# Substitutions in a nanobody directed at an HTH hxlR-type protein

The target was an HTH hxlR-type domain-containing protein from the TACK group, possibly just one domain of it.

Target sequence: MIDLSSKLRFLFGKGVIETIFYIAEFKKAGYYELYRQGFVVSRQAFSGILKVLEENGIAERKLIENRPPRVEYSLTGKGKEIAASLKHLNGIV

Starting nanobody, numbered sequentially like the target: QVQLVETGGGLVQPGGSLRLSCTASGFTVSNNVMTWYRQAPGKQRELVAVIGKIDDATNYTDSVRGRFTISRDNTKNMVYLQMNSLKPEDTAVYYCNVYGSGSWGQGTQVTVSS

Modelled complex:
């Protein structure tokens, strides 16, 4: 019997895989840049996705201290492995 | 039924320009994040450009930034890729798709050679 974790179920939430794929393809992405793609309708829901990705070690957040200051997101090693697995699965189904 | 048909490819000299078109049916391009990918012989398919749903936000890979422009015409349900200052390394089959889709059309061949 396969036991599903809440983390695995989160990955298939609306906009989550699309966000992971975007960061993987462009190597890094800003908050507003990601939000403008429209993977989810609300800014609050989108910020929640990024927070959970960071908290679970899938994405990392870096403060860019230029004018104006902004944050960049990139995938961790774990995040890159997850992105590759999801892309493979997406190509099969 | 969802279909995407790419056209506008051809043979051009370095420094030349081409405009690729993508005709969508079975869905509305304005409701989707739309992409262009390319695949050179013997290489993996790579993302080139994306256009988002909110305010038509665009992004490009570094190899094409400043030379290529993605756009769409929602009244015609079409996506475009304007390619300027073409280089031999841009030679590839170009594909239009919905972001995250694993299904691909025939693509359109672009060949940049003197």
């Amino acid at each position: 019997m396969i036991d599903l974790s809440s983390k695995l179920r989160f990955l298939f939430g609306k906009g989550v895989i699309e966000t992971i794929f975007y960061i993987a393809e462009f190597k890094k992405a800003g908050y507003y840049e990601l939000y403008r793609q429209g993977f989810v309708v609300s800014r609050q829901a989108f910020s929640g996705i990024l927070k959970v990705l960071e908290e679970n070690g899938i994405a990392e957040r870096k403060l860019i201290e230029n004018r104006p200051p902004r944050v960049e997101y990139s995938l961790t090693g774990k995040g890159k492995e997850i992105a590759a697995s999801l892309k493979h699965l997406n190509g099969i189904v | 039924q969802v279909q995407l048909v790419e056209t506008g490819g051809g043979l051009v000299q370095p420094g030349g320009s081409l405009r690729l078109s993508c005709t969508a049916s079975g869905f509305t391009v304005s409701n989707n994040v739309m992409t262009w990918y390319r695949q050179a012989p013997g290489k993996q398919r790579e993302l080139v450009a994306v256009i988002g749903k909110i305010d038509d936000a665009t992004n490009y890979t570094d190899s094409v930034r400043g030379r290529f422009t993605i756009s769409r015409d929602n009244t015609k349900n079409m996506v475009y890729l304007q390619m300027n200052s073409l280089k031999p390394e841009d030679t590839a089959v170009y594909y239009c798709n919905v972001y995250g889709s694993g299904s691909w059309g025939q693509g359109t061949q672009v060949t940049v050679s003197s």

All structures and binding effects here were computed, and only experiments could confirm them.

## Step 1: Glutamine in place of Gly102

The nanobody's Gly102, in CDR3, had no steady contact with the target. With glutamine there, predicted affinity was essentially unchanged. The new side chain lay against target Asn90, but this apparently added little, and the starting sequence remained the working design.

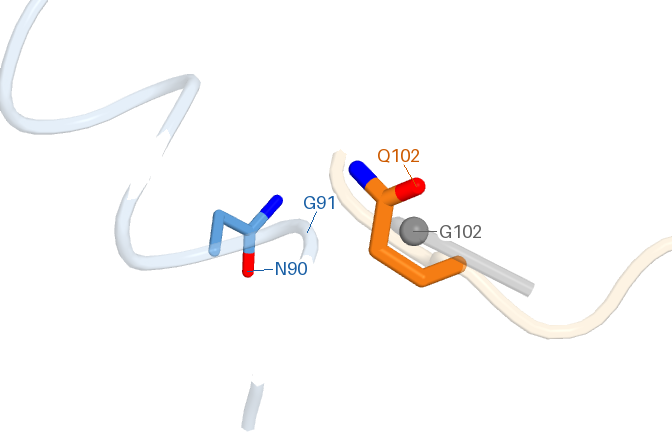
Glutamine in place of Gly102 near target Asn90 and Gly91, with the old residue gray, the new one orange and the target blue. Each close-up shows one of several predicted models, with close polar atoms joined by dashes; the text counts only contacts that most of the models share.

## Step 2: Arginine in place of Lys53, tyrosine in place of Ser101

Lys53 in CDR2 hydrogen-bonded to the backbones of target Gln37 and Gly38 and rested on Gly38, while Ser101 in CDR3 had no regular partner. The pair ranked about level with the working design and was not kept. Arginine reproduced lysine's contacts, as suits a similarly long, positive residue, and tyrosine found no partner either.

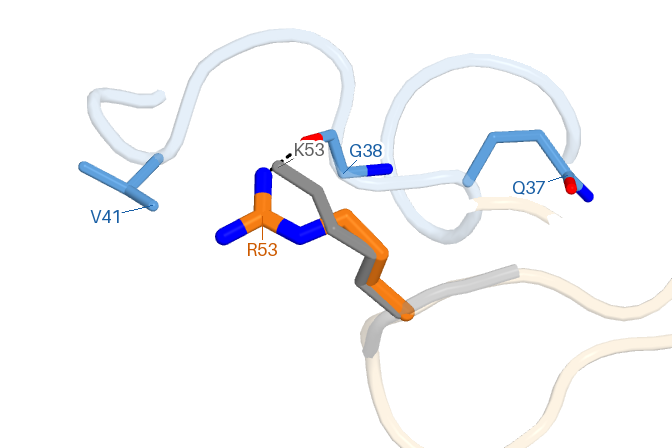
Arginine in place of Lys53, with target Gln37, Gly38 and Val41.

## Step 3: Tryptophan in place of Ile54, glutamate in place of Gly100

Ile54 in CDR2 packed against target Tyr35, Arg36 and Gly38, sharing a backbone hydrogen bond with Arg36. The backbone of Gly100 in CDR3 bonded to target Asn90.

The calculation disfavored this variant, which could not be placed reliably on the target. Tryptophan may have been too bulky, or glutamate repelled by target Glu18, but their effects could not be separated.

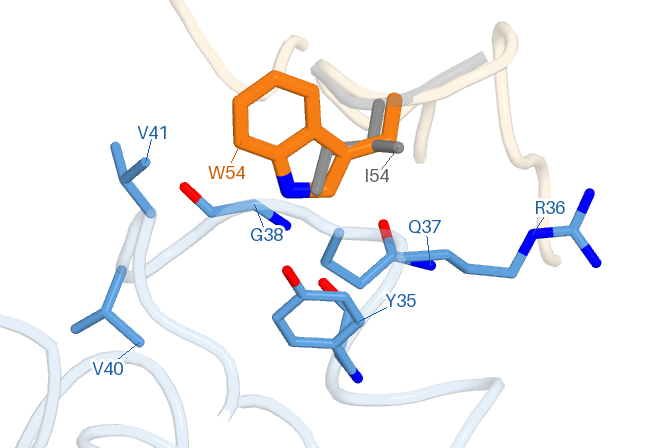
Tryptophan in place of Ile54, with target Tyr35, Arg36, Gln37 and Gly38.

## Step 4: Lysine in place of Tyr99

Tyr99 in CDR3 sat against target Glu18, Phe21 and Phe39 and hydrogen-bonded to the backbone of Tyr22. Predicted affinity decreased with lysine, and no dependable binding geometry emerged. Despite the nearby glutamate, a flexible, charged chain was probably a poor replacement for a flat ring among aromatic neighbors.

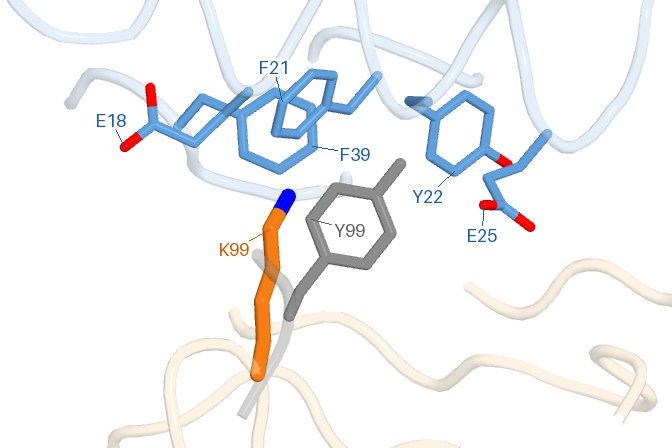
Lysine in place of Tyr99, with target Glu18, Phe21, Tyr22, Glu25 and Phe39.

## Step 5: Tyrosine in place of Ala57, isoleucine in place of Ser101

Ala57 in CDR2 touched target Arg36, and Ser101 was free of lasting contacts. The predicted effect was neutral, so neither substitution was retained.

Tyr57 reached target Glu33 as well as Arg36, while Ile101 stayed unengaged. The nanobody's Asp55 gained packing against Arg36, but Ile54 lost its backbone bond to that residue. Gains and losses may have cancelled.

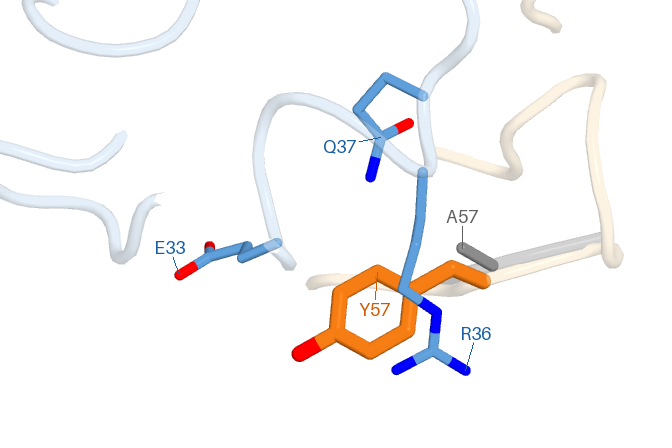
Tyrosine in place of Ala57, with target Glu33, Arg36 and Gln37.

## Step 6: Tyrosine in place of Gly52, leucine in place of Ser101

Gly52 in CDR2 only grazed target Arg36 and Gln37, and Ser101 lay outside the contact area. This variant ranked worse, and its position on the target was uncertain. Since earlier variants had tolerated large residues at 101, crowding by Tyr52 seemed the likelier cause.

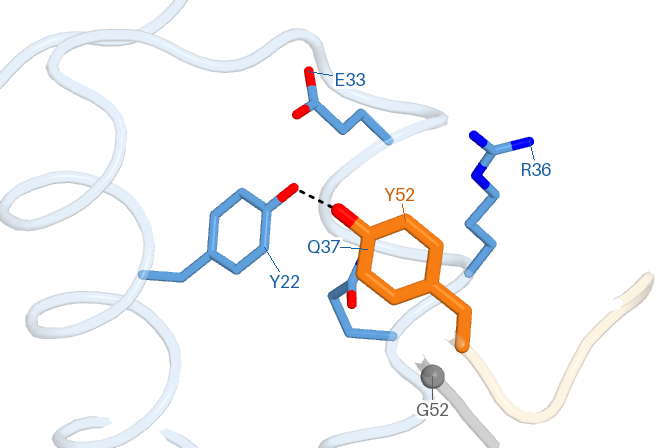
Tyrosine in place of Gly52, with target Tyr22, Glu33, Arg36 and Gln37.

## Step 7: Tryptophan in place of Tyr99

Tyr99 still packed against target Glu18, Phe21 and Phe39, with a hydrogen bond to the Tyr22 backbone. The tryptophan variant was expected to be a much stronger binder and became the working design.

Trp99 kept those packing partners, added target Tyr22 and Glu25, and hydrogen-bonded to the backbone of Glu18 instead. Its broader ring probably covered this aromatic patch more fully while still offering a hydrogen-bond donor. Together with the lysine result, this suggested that the site rewarded a large, flat surface.

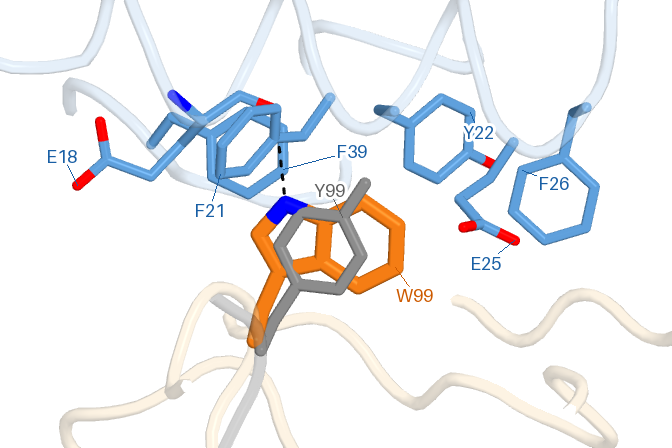
Tryptophan in place of Tyr99, with target Glu18, Phe21, Tyr22, Glu25 and Phe39.

## Step 8: Arginine in place of Asn59, methionine in place of Gly100

Asn59 in CDR2 hydrogen-bonded to target Tyr22 and Glu33 and touched Phe26. Gly100 offered only its backbone bond to target Asn90. Predicted affinity increased, and both substitutions joined Trp99 in the working design.

Arg59 packed along target Tyr22, Phe26 and Glu33, formed a salt bridge with Glu33 and bonded to the Lys28 backbone. Met100 preserved the Asn90 bond and added packing against target Ile17, Glu18 and Phe21. Charge pairing and extra nonpolar contact were both plausible contributors, but neither substitution was tested alone.

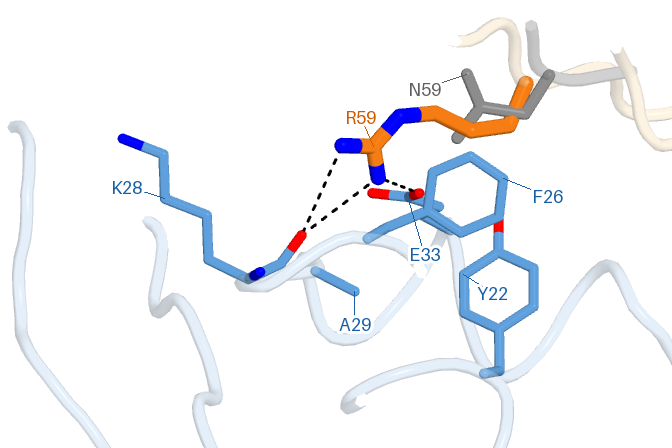
Arginine in place of Asn59, with target Tyr22, Phe26, Lys28 and Glu33.

## Step 9: Serine in place of Asp55, lysine in place of Ala57

Both CDR2 residues faced target Arg36, which Asp55 now touched only lightly and Ala57 packed against. The predicted effect was strongly negative, with no trustworthy model of the complex. Removing a negative charge and adding a positive one beside an arginine probably created repulsion, although either change could have dominated.

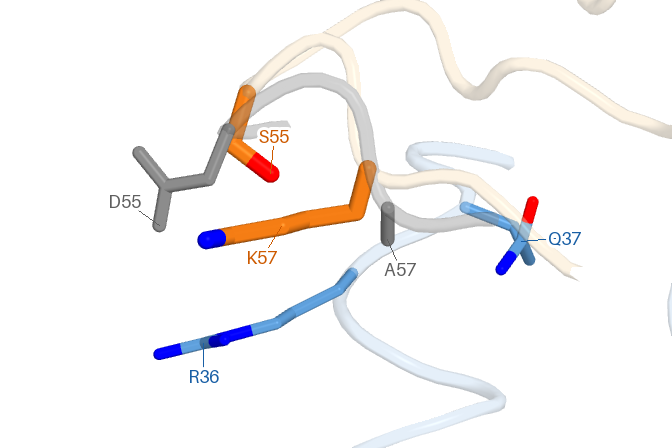
Serine in place of Asp55 and lysine in place of Ala57, with target Arg36 and Gln37.

## Step 10: Leucine in place of Val33, asparagine in place of Arg59

Val33 in CDR1 rested on target Gln37 and Phe39. Arg59 held its salt bridge to Glu33 and its contacts with Tyr22, Phe26 and Lys28. This combination ranked far worse than the working design.

Leu33 kept valine's partners. Asn59 recovered its original hydrogen bonds but gave up the salt bridge and the Lys28 bond. Elsewhere, Met100 lost its bond to target Asn90, while Asp55 gained a salt bridge with Arg36. Losing arginine was a plausible cause, though the larger leucine might also have disturbed the fit.

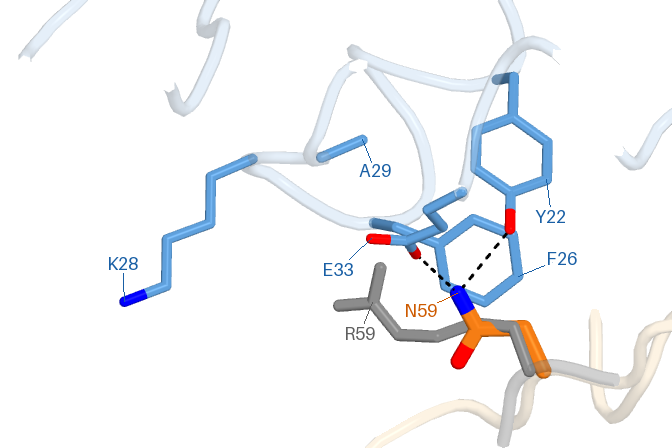
Asparagine in place of Arg59, with target Tyr22, Phe26, Lys28 and Glu33.

## Step 11: Glutamine in place of both Ala57 and Gly102

Ala57 still touched target Arg36, and Gly102 had no consistent partner. The calculation favored the pair, and both were carried into the working design.

Gln57 packed against target Glu33 and Arg36, whereas Gln102 merely brushed Asn90 and Gly91. An uncharged polar side chain may have suited the space by these opposite charges, without tyrosine's bulk or lysine's charge. Gln102 alone had made little difference in step 1, which pointed toward Gln57, but that test used a different background.

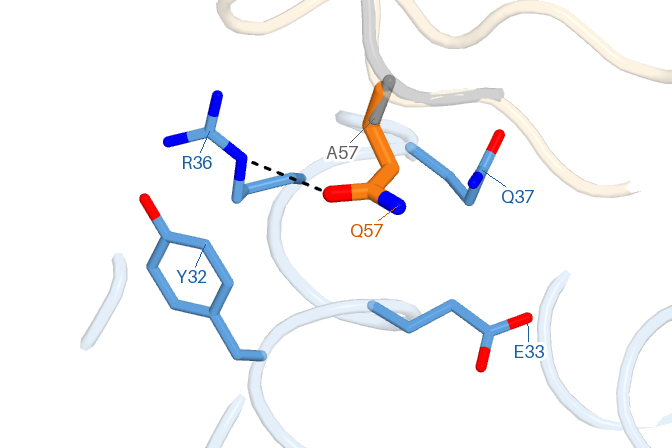
Glutamine in place of Ala57, with target Tyr32, Glu33, Arg36 and Gln37.

## Step 12: Serine in place of Thr28, lysine in place of Asn32

Neither of these CDR1 residues made steady contact with the target. The ranking hardly moved, and the working design stood. Both replacements also stayed clear of the target, which probably explained the indifference.

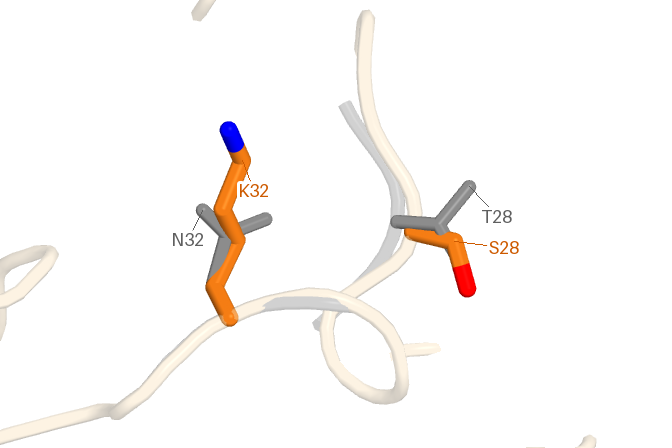
Serine in place of Thr28 and lysine in place of Asn32, with no target residue near enough to draw.

## Step 13: Lysine in place of Gly52

In the working design, the backbone of Gly52 hydrogen-bonded to target Gln37. The lysine variant was expected to be a much weaker binder, and its placement was unresolved. Tyrosine here had also accompanied a decline, suggesting that the loop lay too close to the target for a large side chain, or relied on glycine's backbone flexibility.

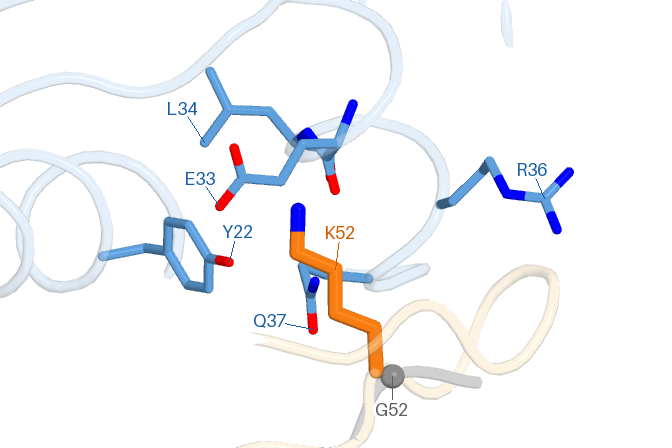
Lysine in place of Gly52, overlaid on the earlier design's pose, with target Tyr22, Glu33, Arg36 and Gln37.

## Step 14: Lysine in place of Asn32

The nanobody's Asn32, which lacked a target partner, was now changed alone. Predicted affinity stayed about the same, and the substitution was set aside. Lysine made no lasting contact, so its charge presumably had little to act on.

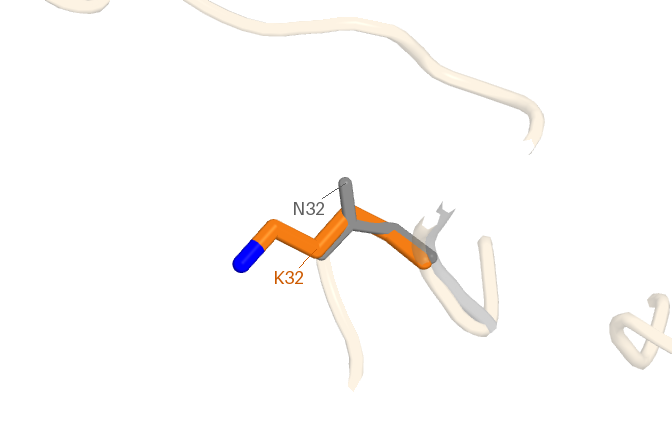
Lysine in place of Asn32, with no target residue in drawing range.

## Step 15: Serine in place of Thr28

The nanobody's Thr28 likewise sat away from the target. The predicted effect of serine was negligible, and threonine stayed. Serine also remained out of contact, so the lost methyl group probably had no role at the interface.

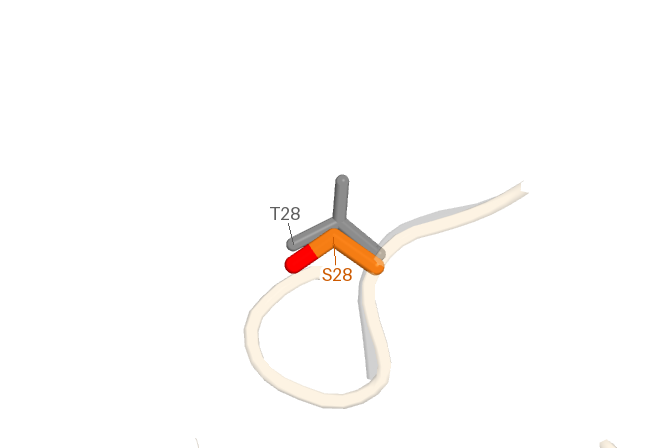
Serine in place of Thr28, with no target residue close enough to show.

## Step 16: Histidine in place of Ile51, valine in place of Ile54

In CDR2, Ile51 skimmed target Gln37, while Ile54 packed against Tyr35, Arg36 and Gly38. Predicted affinity decreased sharply, and the pair was dropped.

The shorter Val54 kept its packing and backbone bond with Arg36 but lost Tyr35 and Gly38, which may have loosened the fit. His51 still only skimmed Gln37, so any harm it did was not evident from the contacts.

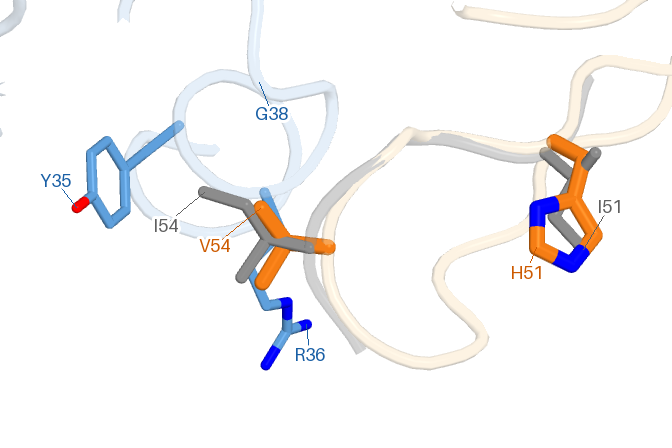
Valine in place of Ile54 and histidine in place of Ile51, with target Tyr35, Arg36 and Gly38.

## The resulting design

The best design was the one from step 11, carrying Gln57, Arg59, Trp99, Met100 and Gln102. It ranked far better than the start, and its interface was predicted with confidence.

Its sequence: QVQLVETGGGLVQPGGSLRLSCTASGFTVSNNVMTWYRQAPGKQRELVAVIGKIDDQTRYTDSVRGRFTISRDNTKNMVYLQMNSLKPEDTAVYYCNVWMSQSWGQGTQVTVSS

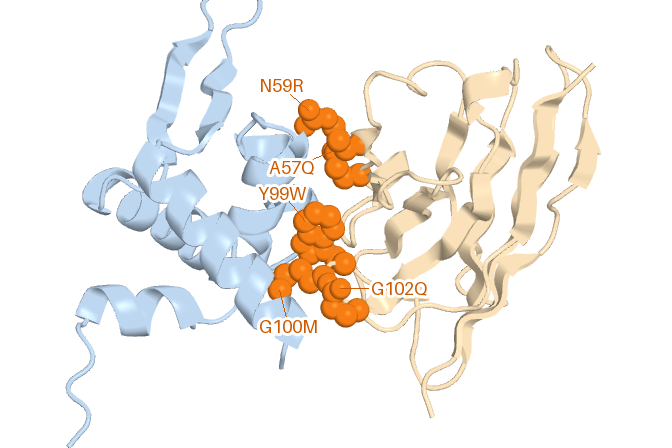
The whole complex, with the target pale blue, the nanobody pale orange and side chains that differ from the start as orange spheres.

## What the predictions favored

In CDR3, the clearest preference was for a large aromatic at 99, where tryptophan covered target Glu18, Phe21, Tyr22, Glu25 and Phe39. Beside it, nonpolar methionine at 100 reached Ile17 and Phe21.

In CDR2, the favored designs had long, positive arginine at 59 against target Glu33, neutral glutamine at 57 and acidic Asp55 near Arg36. They kept Gly52, Lys53 and Ile54, which hydrogen-bonded along target Arg36 to Gly38. Support for the choices at 54, 55, 57, 59 and 100 came only from paired substitutions. The nanobody's nonpolar Val33 packed against target Phe39, and Leu47 and Val50 against Phe26, though the latter two were never varied.

Changes at nanobody positions 28, 32 and 101 offered little. The predictions argued against lysine at 99 and large side chains at 52. More tentatively, they discouraged enlarging or shrinking Ile54, putting a negative charge at 100, and making the surface facing target Arg36 more positive.